Nanobody variants against a clostridial ribose 5-phosphate isomerase

The nanobody covers a largely helical surface of its target, ribose 5-phosphate isomerase from Clostridia. The patch takes in a helix near the amino terminus, the loop that follows it and the far end of the chain, and it mixes charged, polar and hydrophobic side chains.

Target sequence: MEYKDLKRYQYEKIIQILCQYNNIDENDIIPLLKDKECKYLLLLLLKSNKCTDEIILEEIMPSKTKTSIKYNFKKAEEKLYVNKDFREKYFEIQKIIKEII

Starting nanobody sequence: QVQLVESGGGMVQPGGSLRLSCAASGFQFRSLDMAWVRRAPGKGPEWVSTITWILGYTYYADSVKGRFTISRDNAKNTLYLQMNSLKPEDTALYYCARPSPMSQSPSSLDYAYWGQGTQVTVSS

This is the structural model for those sequences.
């Protein structure tokens, strides 16, 4: 099994954990991306776990441009800084991810 | 109670095709990754393929890549394996299995549940 397959599996695990945390059981990433808070958590969790490969990101989020991803990431970092409830949720999910990955 | 029931095995000549099915019940099939594993005579378990639940990505062992196709039908709680260009080396008992949620790799053999298996025999 190739290294690229292992990396793609890591992205998918992060997505699965976030979906389970938010009680999303659809076989699609779109519901996650439509919720602004979930989208911000996804971008932060992917970057925190070194999941920044642009080719894989384009496969996962084909409707998003590089500029849009960078903009939303900046907004996510701002929310992480100012919003305690969002920050606590991020760290709780990151702890779960680190126990698996 | 969790049940996994494989079917569709049989005897075929080299170069032939078979389609395996796995009927699942007793759990929320659509929210779990699923895998095919095989056990050849005199050998231990060998991972064959995995399909993920959220994005539907598929992963294959190098020995079957390009010949086998894993798929799922969540409405029917059924996992499939289309096996083309079969070789004598593919002779094995084929199981569907539920990967551990703690798995770090799609090729992990740490499974919580197994079916009884369906025999595939490829010979002249």
């Amino acid at each position: 099994m190739e290294y690229k397959d292992l990396k793609r599996y890591q992205y998918e695990k992060i997505i699965q954990i976030l979906c389970q945390y938010n009680n999303i059981d659809e076989n699609d990433i779109i519901p996650l991306l439509k919720d602004k808070e979930c989208k911000y958590l996804l971008l932060l969790l992917l970057k925190s776990n070194k999941c920044t490969d642009e080719i894989i990101l384009e496969e996962i989020m084909p409707s998003k441009t590089k500029t849009s991803i960078k903009y939303n990431f900046k907004k996510a970092e701002e929310k992480l800084y100012v919003n305690k409830d969002f920050r606590e949720k991020y760290f709780e999910i990151q702890k779960i991810i680190k126990e698996i990955i | 109670q969790v049940q996994l029931v494989e079917s569709g095995g049989g005897m075929v000549q080299p170069g032939g095709s078979l389609r395996l099915s796995c009927a699942a019940s007793g759990f929320q099939f659509r929210s779990l990754d699923m895998a095919w594993v095989r056990r050849a005579p005199g050998k231990g378990p060998e991972w064959v393929s995995t399909i993920t639940w959220i994005l539907g990505y598929t992963y294959y062992a190098d020995s079957v890549k390009g010949r086998f196709t894993i798929s799922r039908d969540n409405a029917k709680n059924t996992l499939y394996l289309q096996m083309n260009s079969l070789k004598p080396e593919d002779t094995a008992l084929y199981y569907c299995a539920r990967p551990s949620p703690m798995s770090q790799s799609p090729s992990s053999l740490d499974y919580a549940y197994w079916g009884q298996g369906t025999q595939v025999t490829v010979s002249s």

Residues are numbered sequentially along each chain, without an antibody numbering scheme, and CDR1 to CDR3 are the binder's variable loops. Every structure and effect described here comes from computer prediction, and none has been confirmed by experiment. Each variant is made from the incumbent, the best design so far, and compared with it.

Problem. Binder Thr52, in CDR2, rests against target Glu12 and hydrogen bonds to it. What follows from changing threonine 52 to glutamate?

Solution. Predicted affinity decreases sharply, and the starting design stays. The variant has no reliable modelled pose, but a likely cause is repulsion between the new carboxylate and target Glu12.

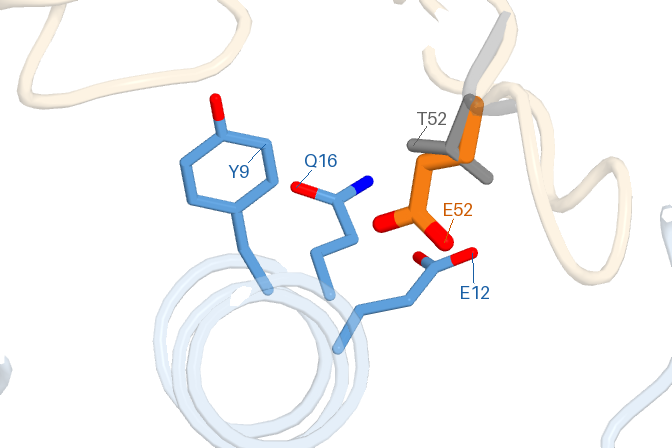
Threonine 52 (gray) to glutamate (orange), overlaid on the incumbent's pose, with target Tyr9, Glu12 and Gln16 in blue. Only one of the repeated predictions is pictured each time, with dashes for its possible hydrogen bonds; the text counts only contacts that most of the models share.

Problem. In CDR3, binder Ser103 only grazes target Tyr9 and Lys13. How does serine 103 to phenylalanine fare?

Solution. The replacement is predicted to be very harmful and is dropped. The binder can no longer be placed with confidence. Light contact need not mean spare room, and the ring may simply not fit.

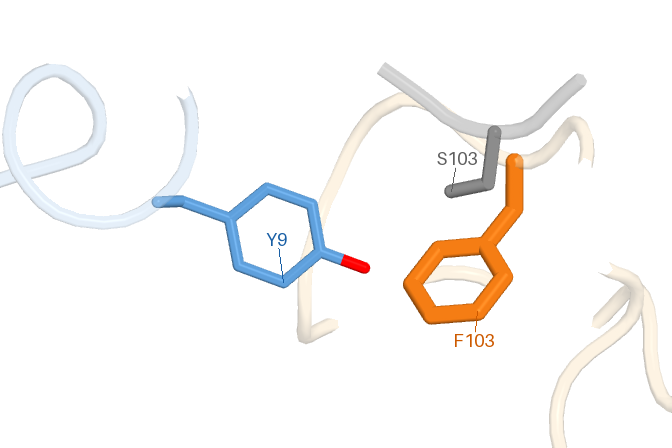
Serine 103 to phenylalanine, beside target Tyr9.

Problem. Binder Asp33, in CDR1, forms a hydrogen bond with target Gln16. What does aspartate 33 to alanine do?

Solution. A large decrease in predicted affinity leaves the incumbent in place. The new contacts are uncertain, but a methyl group cannot accept a hydrogen bond, which suggests that the lost polar interaction matters.

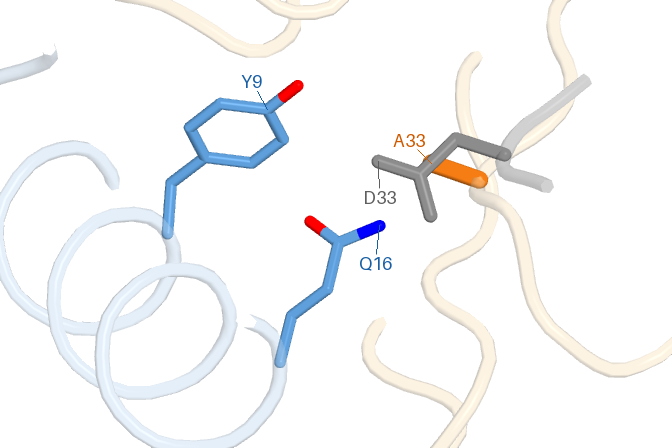
Aspartate 33 to alanine, with target Tyr9 and Gln16.

Problem. Binder Trp53, in CDR2, lies against target Gln16 and Asp25 and has a backbone hydrogen bond to Asn27. What is the effect of tryptophan 53 to lysine?

Solution. Predicted affinity decreases, so lysine is not kept. No dependable pose emerges. A thin, flexible chain probably substitutes poorly for the broad face of an aromatic ring.

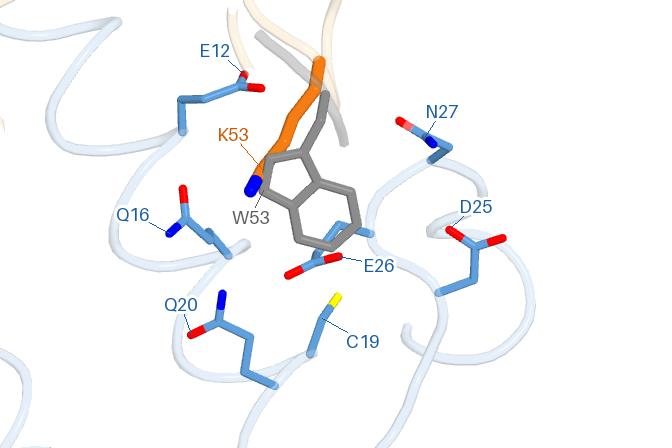
Tryptophan 53 to lysine, near target Gln16, Asp25 and Asn27.

Problem. Binder Tyr57, also in CDR2, packs against target Arg8 and Glu12. What happens with tyrosine 57 to lysine?

Solution. This is predicted to be strongly harmful, and the incumbent stands. The binding geometry is unresolved. Although lysine could pair with target Glu12, it gives up the ring and may be repelled by Arg8.

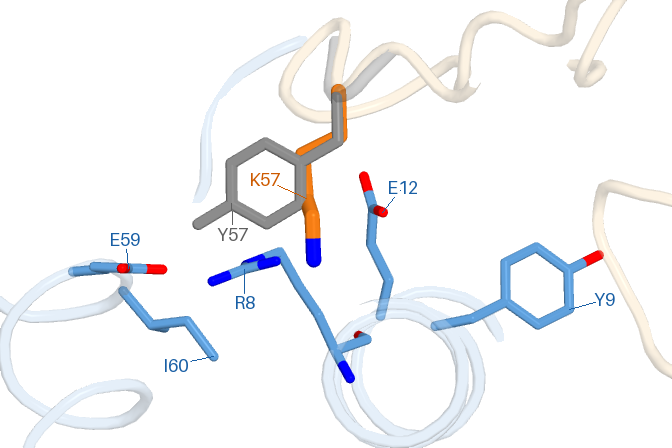
Tyrosine 57 to lysine, overlaid on the incumbent's pose, with target Arg8, Glu12 and Glu59.

Problem. The same binder ring, lying on target Arg8 and Glu12, can be exchanged for an uncharged side chain. How does tyrosine 57 to leucine compare?

Solution. Predicted affinity again decreases greatly, with no trustworthy pose, and tyrosine stays. Since neither lysine nor leucine serves, the site seems to depend on tyrosine's flat shape, its hydroxyl or both.

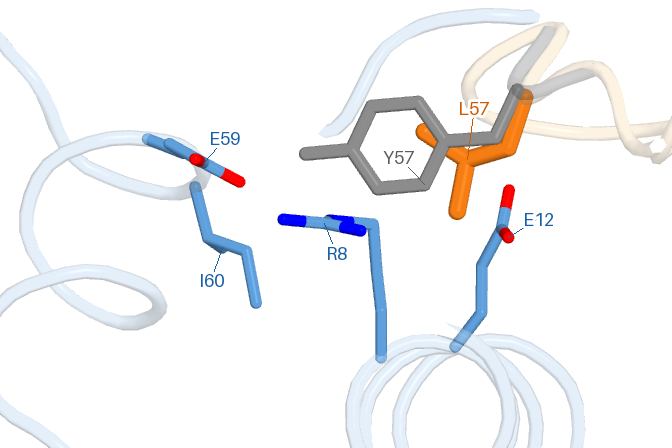
Tyrosine 57 to leucine, overlaid on the incumbent's pose, with target Arg8, Glu12 and Ile60.

Problem. Binder Ser107, in CDR3, makes only glancing contact with target Met1. What comes of serine 107 to isoleucine?

Solution. The change is predicted to be very harmful and is set aside. Without a reliable pose, contacts cannot explain this. A bulky, branched residue might disturb the shape of the loop.

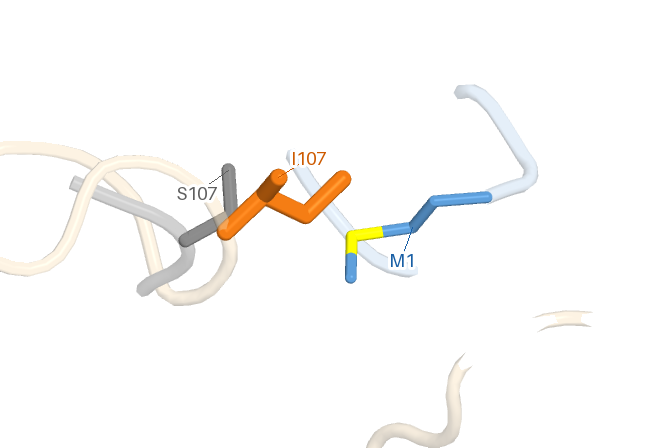
Serine 107 to isoleucine, next to target Met1.

Problem. Binder Asp33 offers target Gln16 a hydrogen bond partner. What results from aspartate 33 to tyrosine?

Solution. Predicted affinity decreases steeply, and aspartate is retained. The variant's placement is uncertain. Taken with alanine, this suggests a need for a short, negatively charged group that a hydroxyl on a large ring cannot meet.

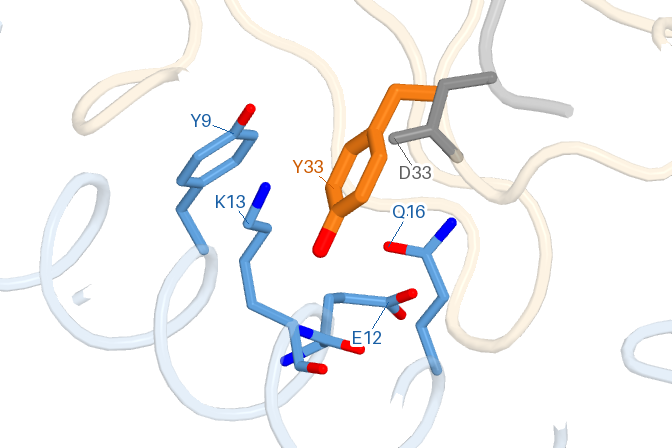
Aspartate 33 to tyrosine, among target Tyr9, Glu12, Lys13 and Gln16.

Problem. Binder Ser103 sits just within reach of target Tyr9 and Lys13. What does serine 103 to tryptophan bring?

Solution. It brings a large decrease in predicted affinity and is discarded. As with phenylalanine, the complex has no convincing arrangement, which supports the inference that large rings crowd this position.

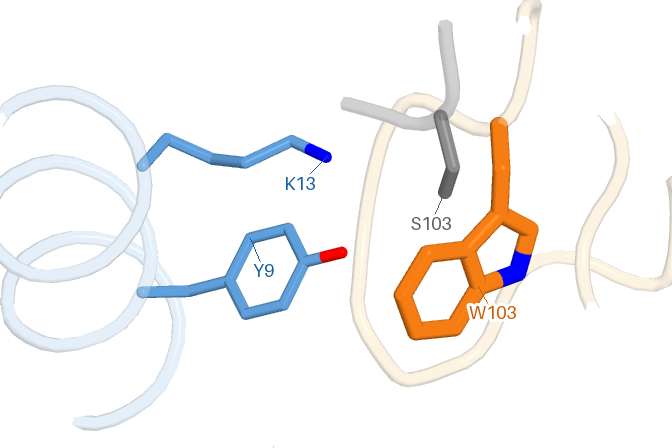
Serine 103 to tryptophan, overlaid on the incumbent's pose, with target Tyr9 and Lys13.

Problem. Binder Gln104, in CDR3, hydrogen bonds to the backbone of target Ile100. How does glutamine 104 to isoleucine fare?

Solution. Predicted affinity is about the same, so the incumbent stays. The new side chain leans on target Ile100, and this nonpolar contact may make up for the missing hydrogen bond.

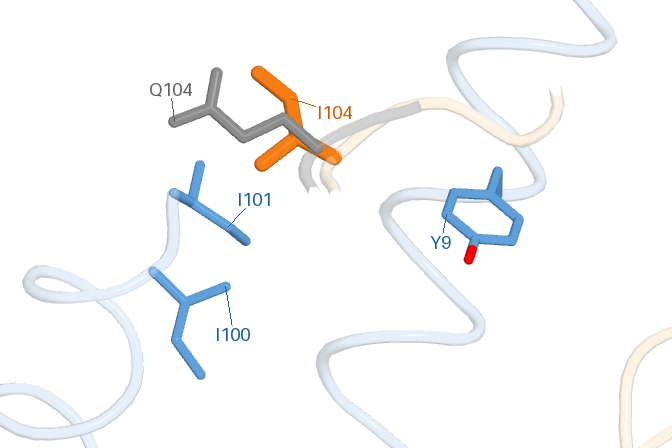
Glutamine 104 to isoleucine, with target Tyr9, Ile100 and Ile101.

Problem. Binder Thr52 both touches and hydrogen bonds to target Glu12. What is the effect of threonine 52 to leucine?

Solution. Predicted affinity increases, and this variant becomes the incumbent. Leu52 gives up the hydrogen bond but packs against target Tyr9 as well as Glu12. Elsewhere, binder Asp33 gains a salt bridge with target Lys13, binder Ile54 a backbone hydrogen bond to target Glu12, and binder Leu55 contact with target Ile60. Hydrogen bonds from binder Tyr59 to target Glu12 and from the binder's Pro101 backbone to target Lys13 disappear. Leucine plausibly fills the space better and lets its neighbours settle against the helix.

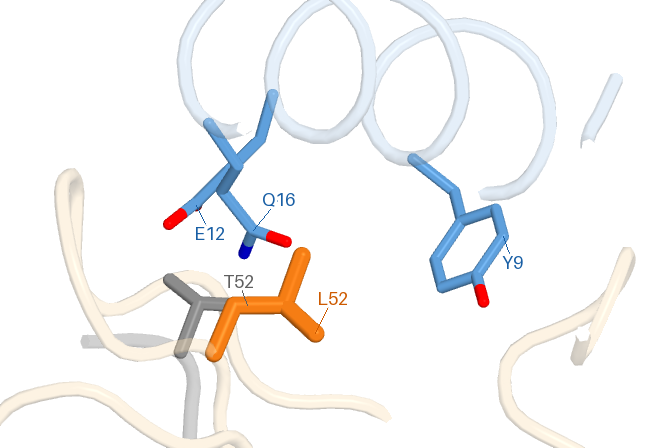
Threonine 52 to leucine, with target Tyr9, Glu12 and Gln16.

Problem. In the new incumbent, binder Trp53 covers target Gln16 and Asp25, with backbone hydrogen bonds to Glu12 and Asn27. What follows from tryptophan 53 to tyrosine?

Solution. The replacement is predicted to be helpful and is carried forward with Leu52. Tyr53 keeps the backbone bond to target Glu12, lies against Gln16 and Asn27, and hydrogen bonds to Gln20. Binder Arg30 loses its backbone bond to target Asn27, and binder Ile54 its packing with target Cys19 and Asp28. A smaller ring with a polar tip may better suit this amide-rich patch.

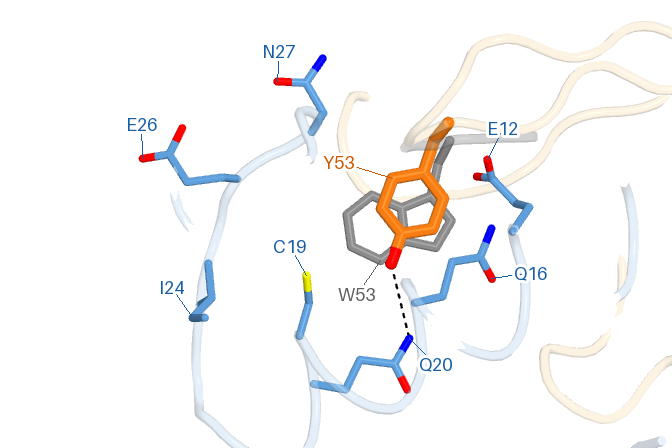
Tryptophan 53 to tyrosine, among target Glu12, Gln16, Gln20 and Asn27.

Problem. Binder Tyr53 now contacts target Glu12, Gln16, Gln20 and Asn27. What happens with tyrosine 53 to threonine?

Solution. Predicted affinity decreases, and tyrosine remains. Threonine keeps the contacts with target Glu12 and Gln16 but loses Gln20 and Asn27, probably because it is too short. Binder Arg30 also loses a hydrogen bond to the target's Asp25 backbone, while binder Leu55 and Tyr57 come away from target Ile29 and Glu12, respectively.

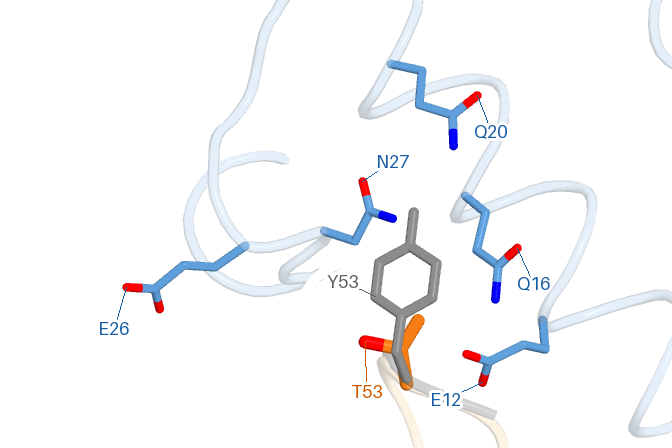
Tyrosine 53 to threonine, with target Gln16, Gln20 and Asn27.

Problem. Binder Arg30, in CDR1, forms a salt bridge with target Asp25 and a hydrogen bond to its backbone. What does arginine 30 to glycine do?

Solution. The change is predicted to be harmless but offers no gain, so arginine stays. Glycine merely brushes target Asn27. Binder Ile54 regains target Asp28, while binder Leu55 loses target Ile29 and binder Tyr57 loses a hydrogen bond to target Glu59. The salt bridge may be worth little, as is common where water competes for the charges.

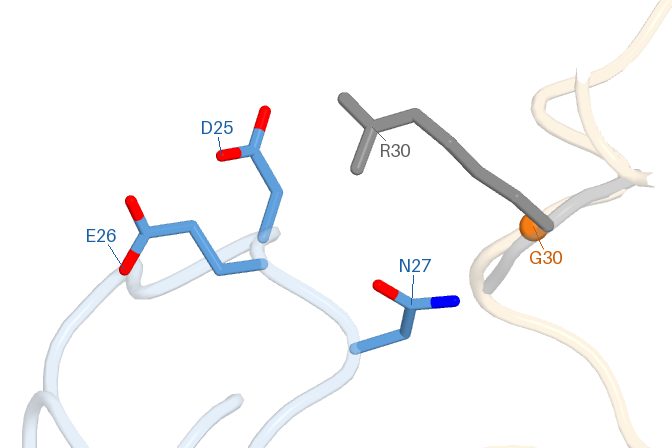
Arginine 30 to glycine, near target Asp25, Glu26 and Asn27.

Problem. Binder Gln104 now rests on target Ile100 as well as bonding to its backbone. What comes of glutamine 104 to arginine?

Solution. Predicted affinity increases, and Arg104 joins Leu52 and Tyr53 in the incumbent. Arginine still lies on target Ile100 but hydrogen bonds to the backbone of Glu99, and binder Ile54 gains contact with target Asp28. A long, positive side chain may suit the acidic surroundings of target Glu99.

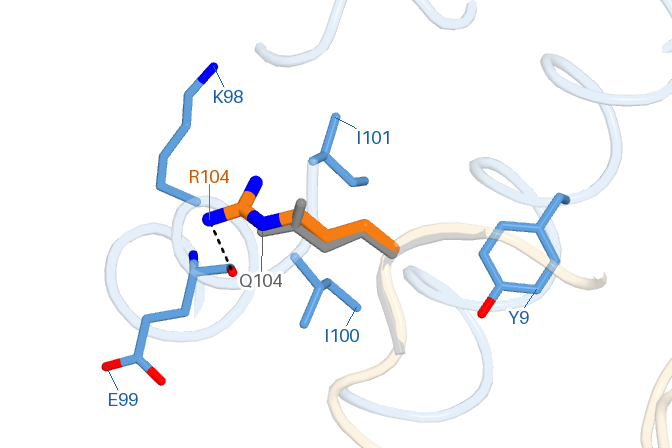
Glutamine 104 to arginine, with target Lys98, Glu99, Ile100 and Ile101.

Problem. Binder Leu52 sits against target Tyr9 and Glu12. How does leucine 52 to phenylalanine compare?

Solution. Phenylalanine is predicted to be very harmful, and leucine is kept. The ring touches the same target residues, but binder Gln28 loses its hydrogen bond to target Asp25, and binder Trp47 and Tyr57 lose their packing with target Met1 and Glu12, respectively. Such scattered losses suggest that the extra bulk shifts the whole binder.

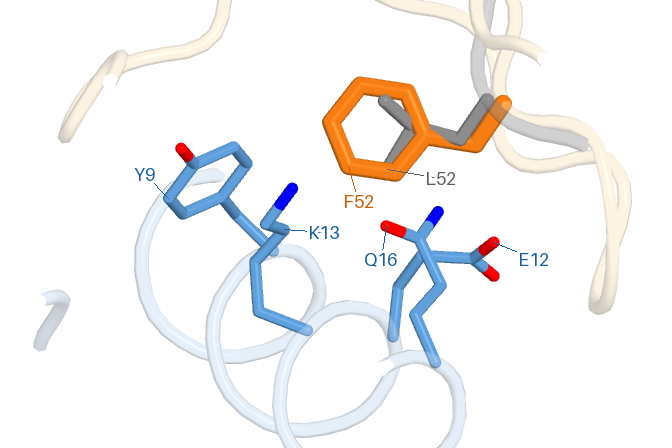
Leucine 52 to phenylalanine, with target Tyr9, Glu12, Lys13 and Gln16.

Problem. Binder Arg104 touches target Ile100 and bonds to the backbone of Glu99. What results from arginine 104 to lysine?

Solution. Predicted affinity is essentially unchanged, and the incumbent stands. Lysine keeps the contact with target Ile100 without the hydrogen bond. Length and positive charge therefore seem a better explanation for arginine's benefit than that particular bond.

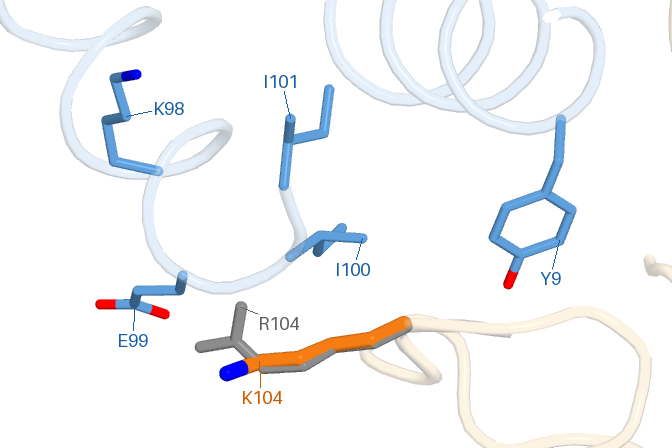
Arginine 104 to lysine, beside target Glu99 and Ile100.

Problem. Binder Gln28, in CDR1, hydrogen bonds to target Asp25. What is the effect of glutamine 28 to threonine?

Solution. The replacement is predicted to be harmless, with no advantage, and is not adopted. Threonine makes no lasting contact with the target, so the glutamine's bond appears dispensable.

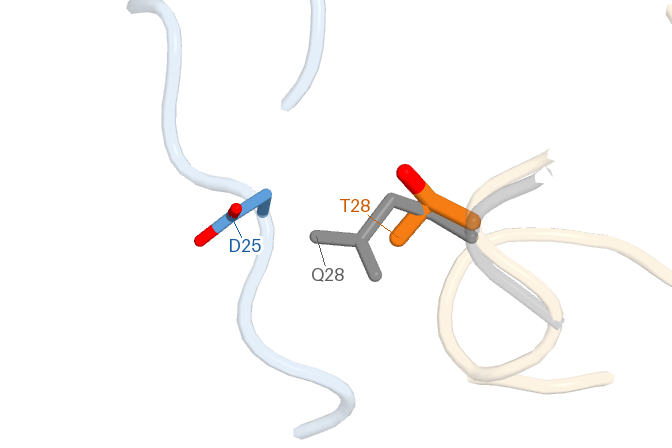
Glutamine 28 to threonine, with target Asp25.

The best design overall combines threonine 52 to leucine, tryptophan 53 to tyrosine and glutamine 104 to arginine. Its predicted affinity is far higher than that of the starting design, and its interface is modelled with confidence.

Final nanobody sequence: QVQLVESGGGMVQPGGSLRLSCAASGFQFRSLDMAWVRRAPGKGPEWVSTILYILGYTYYADSVKGRFTISRDNAKNTLYLQMNSLKPEDTALYYCARPSPMSRSPSSLDYAYWGQGTQVTVSS

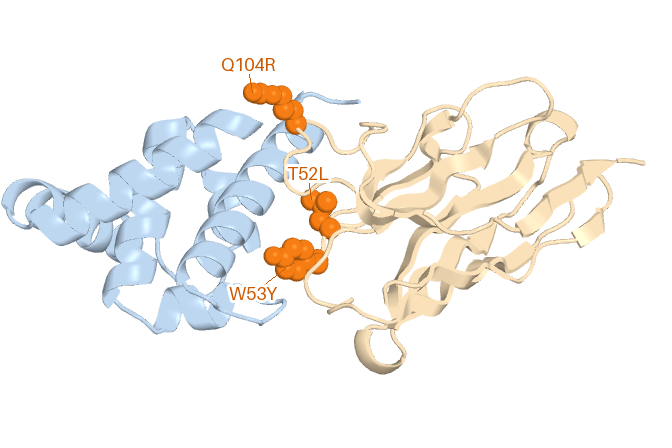
The final complex, with the target in pale blue, the binder in pale orange and the side chains that differ from the start as orange spheres.

The predictions favor a binder whose CDR2 fits closely against the target helix bearing Arg8, Tyr9, Glu12 and Gln16. On the binder, this means a medium-sized hydrophobic residue at 52, an aromatic residue at 53 with tyrosine the best tried, and tyrosine at 57. The hydrogen bond from binder Tyr53 to target Gln20 does not persist in the final model, so the ring's fit may matter more. In CDR1, the predictions favor Asp33, which pairs with target Lys13 and Gln16 despite lying near the like charge of Glu12. Binder Trp47, Ile54, Leu55, Tyr59, Met102 and Pro106 also supply packing, though no variant tests them.

In CDR3, the predictions favor keeping the small serines at 103 and 107 and placing a long, positive side chain at 104, beside target Glu99 and Ile100. Binder positions 28 and 30 appear more tolerant, since either can separately give up its contact with target Asp25. The replacements to avoid on the binder are a negative charge or a bulky ring at 52, loss of the ring at 53 or 57, loss of the aspartate at 33, and large hydrophobic side chains at 103 or 107.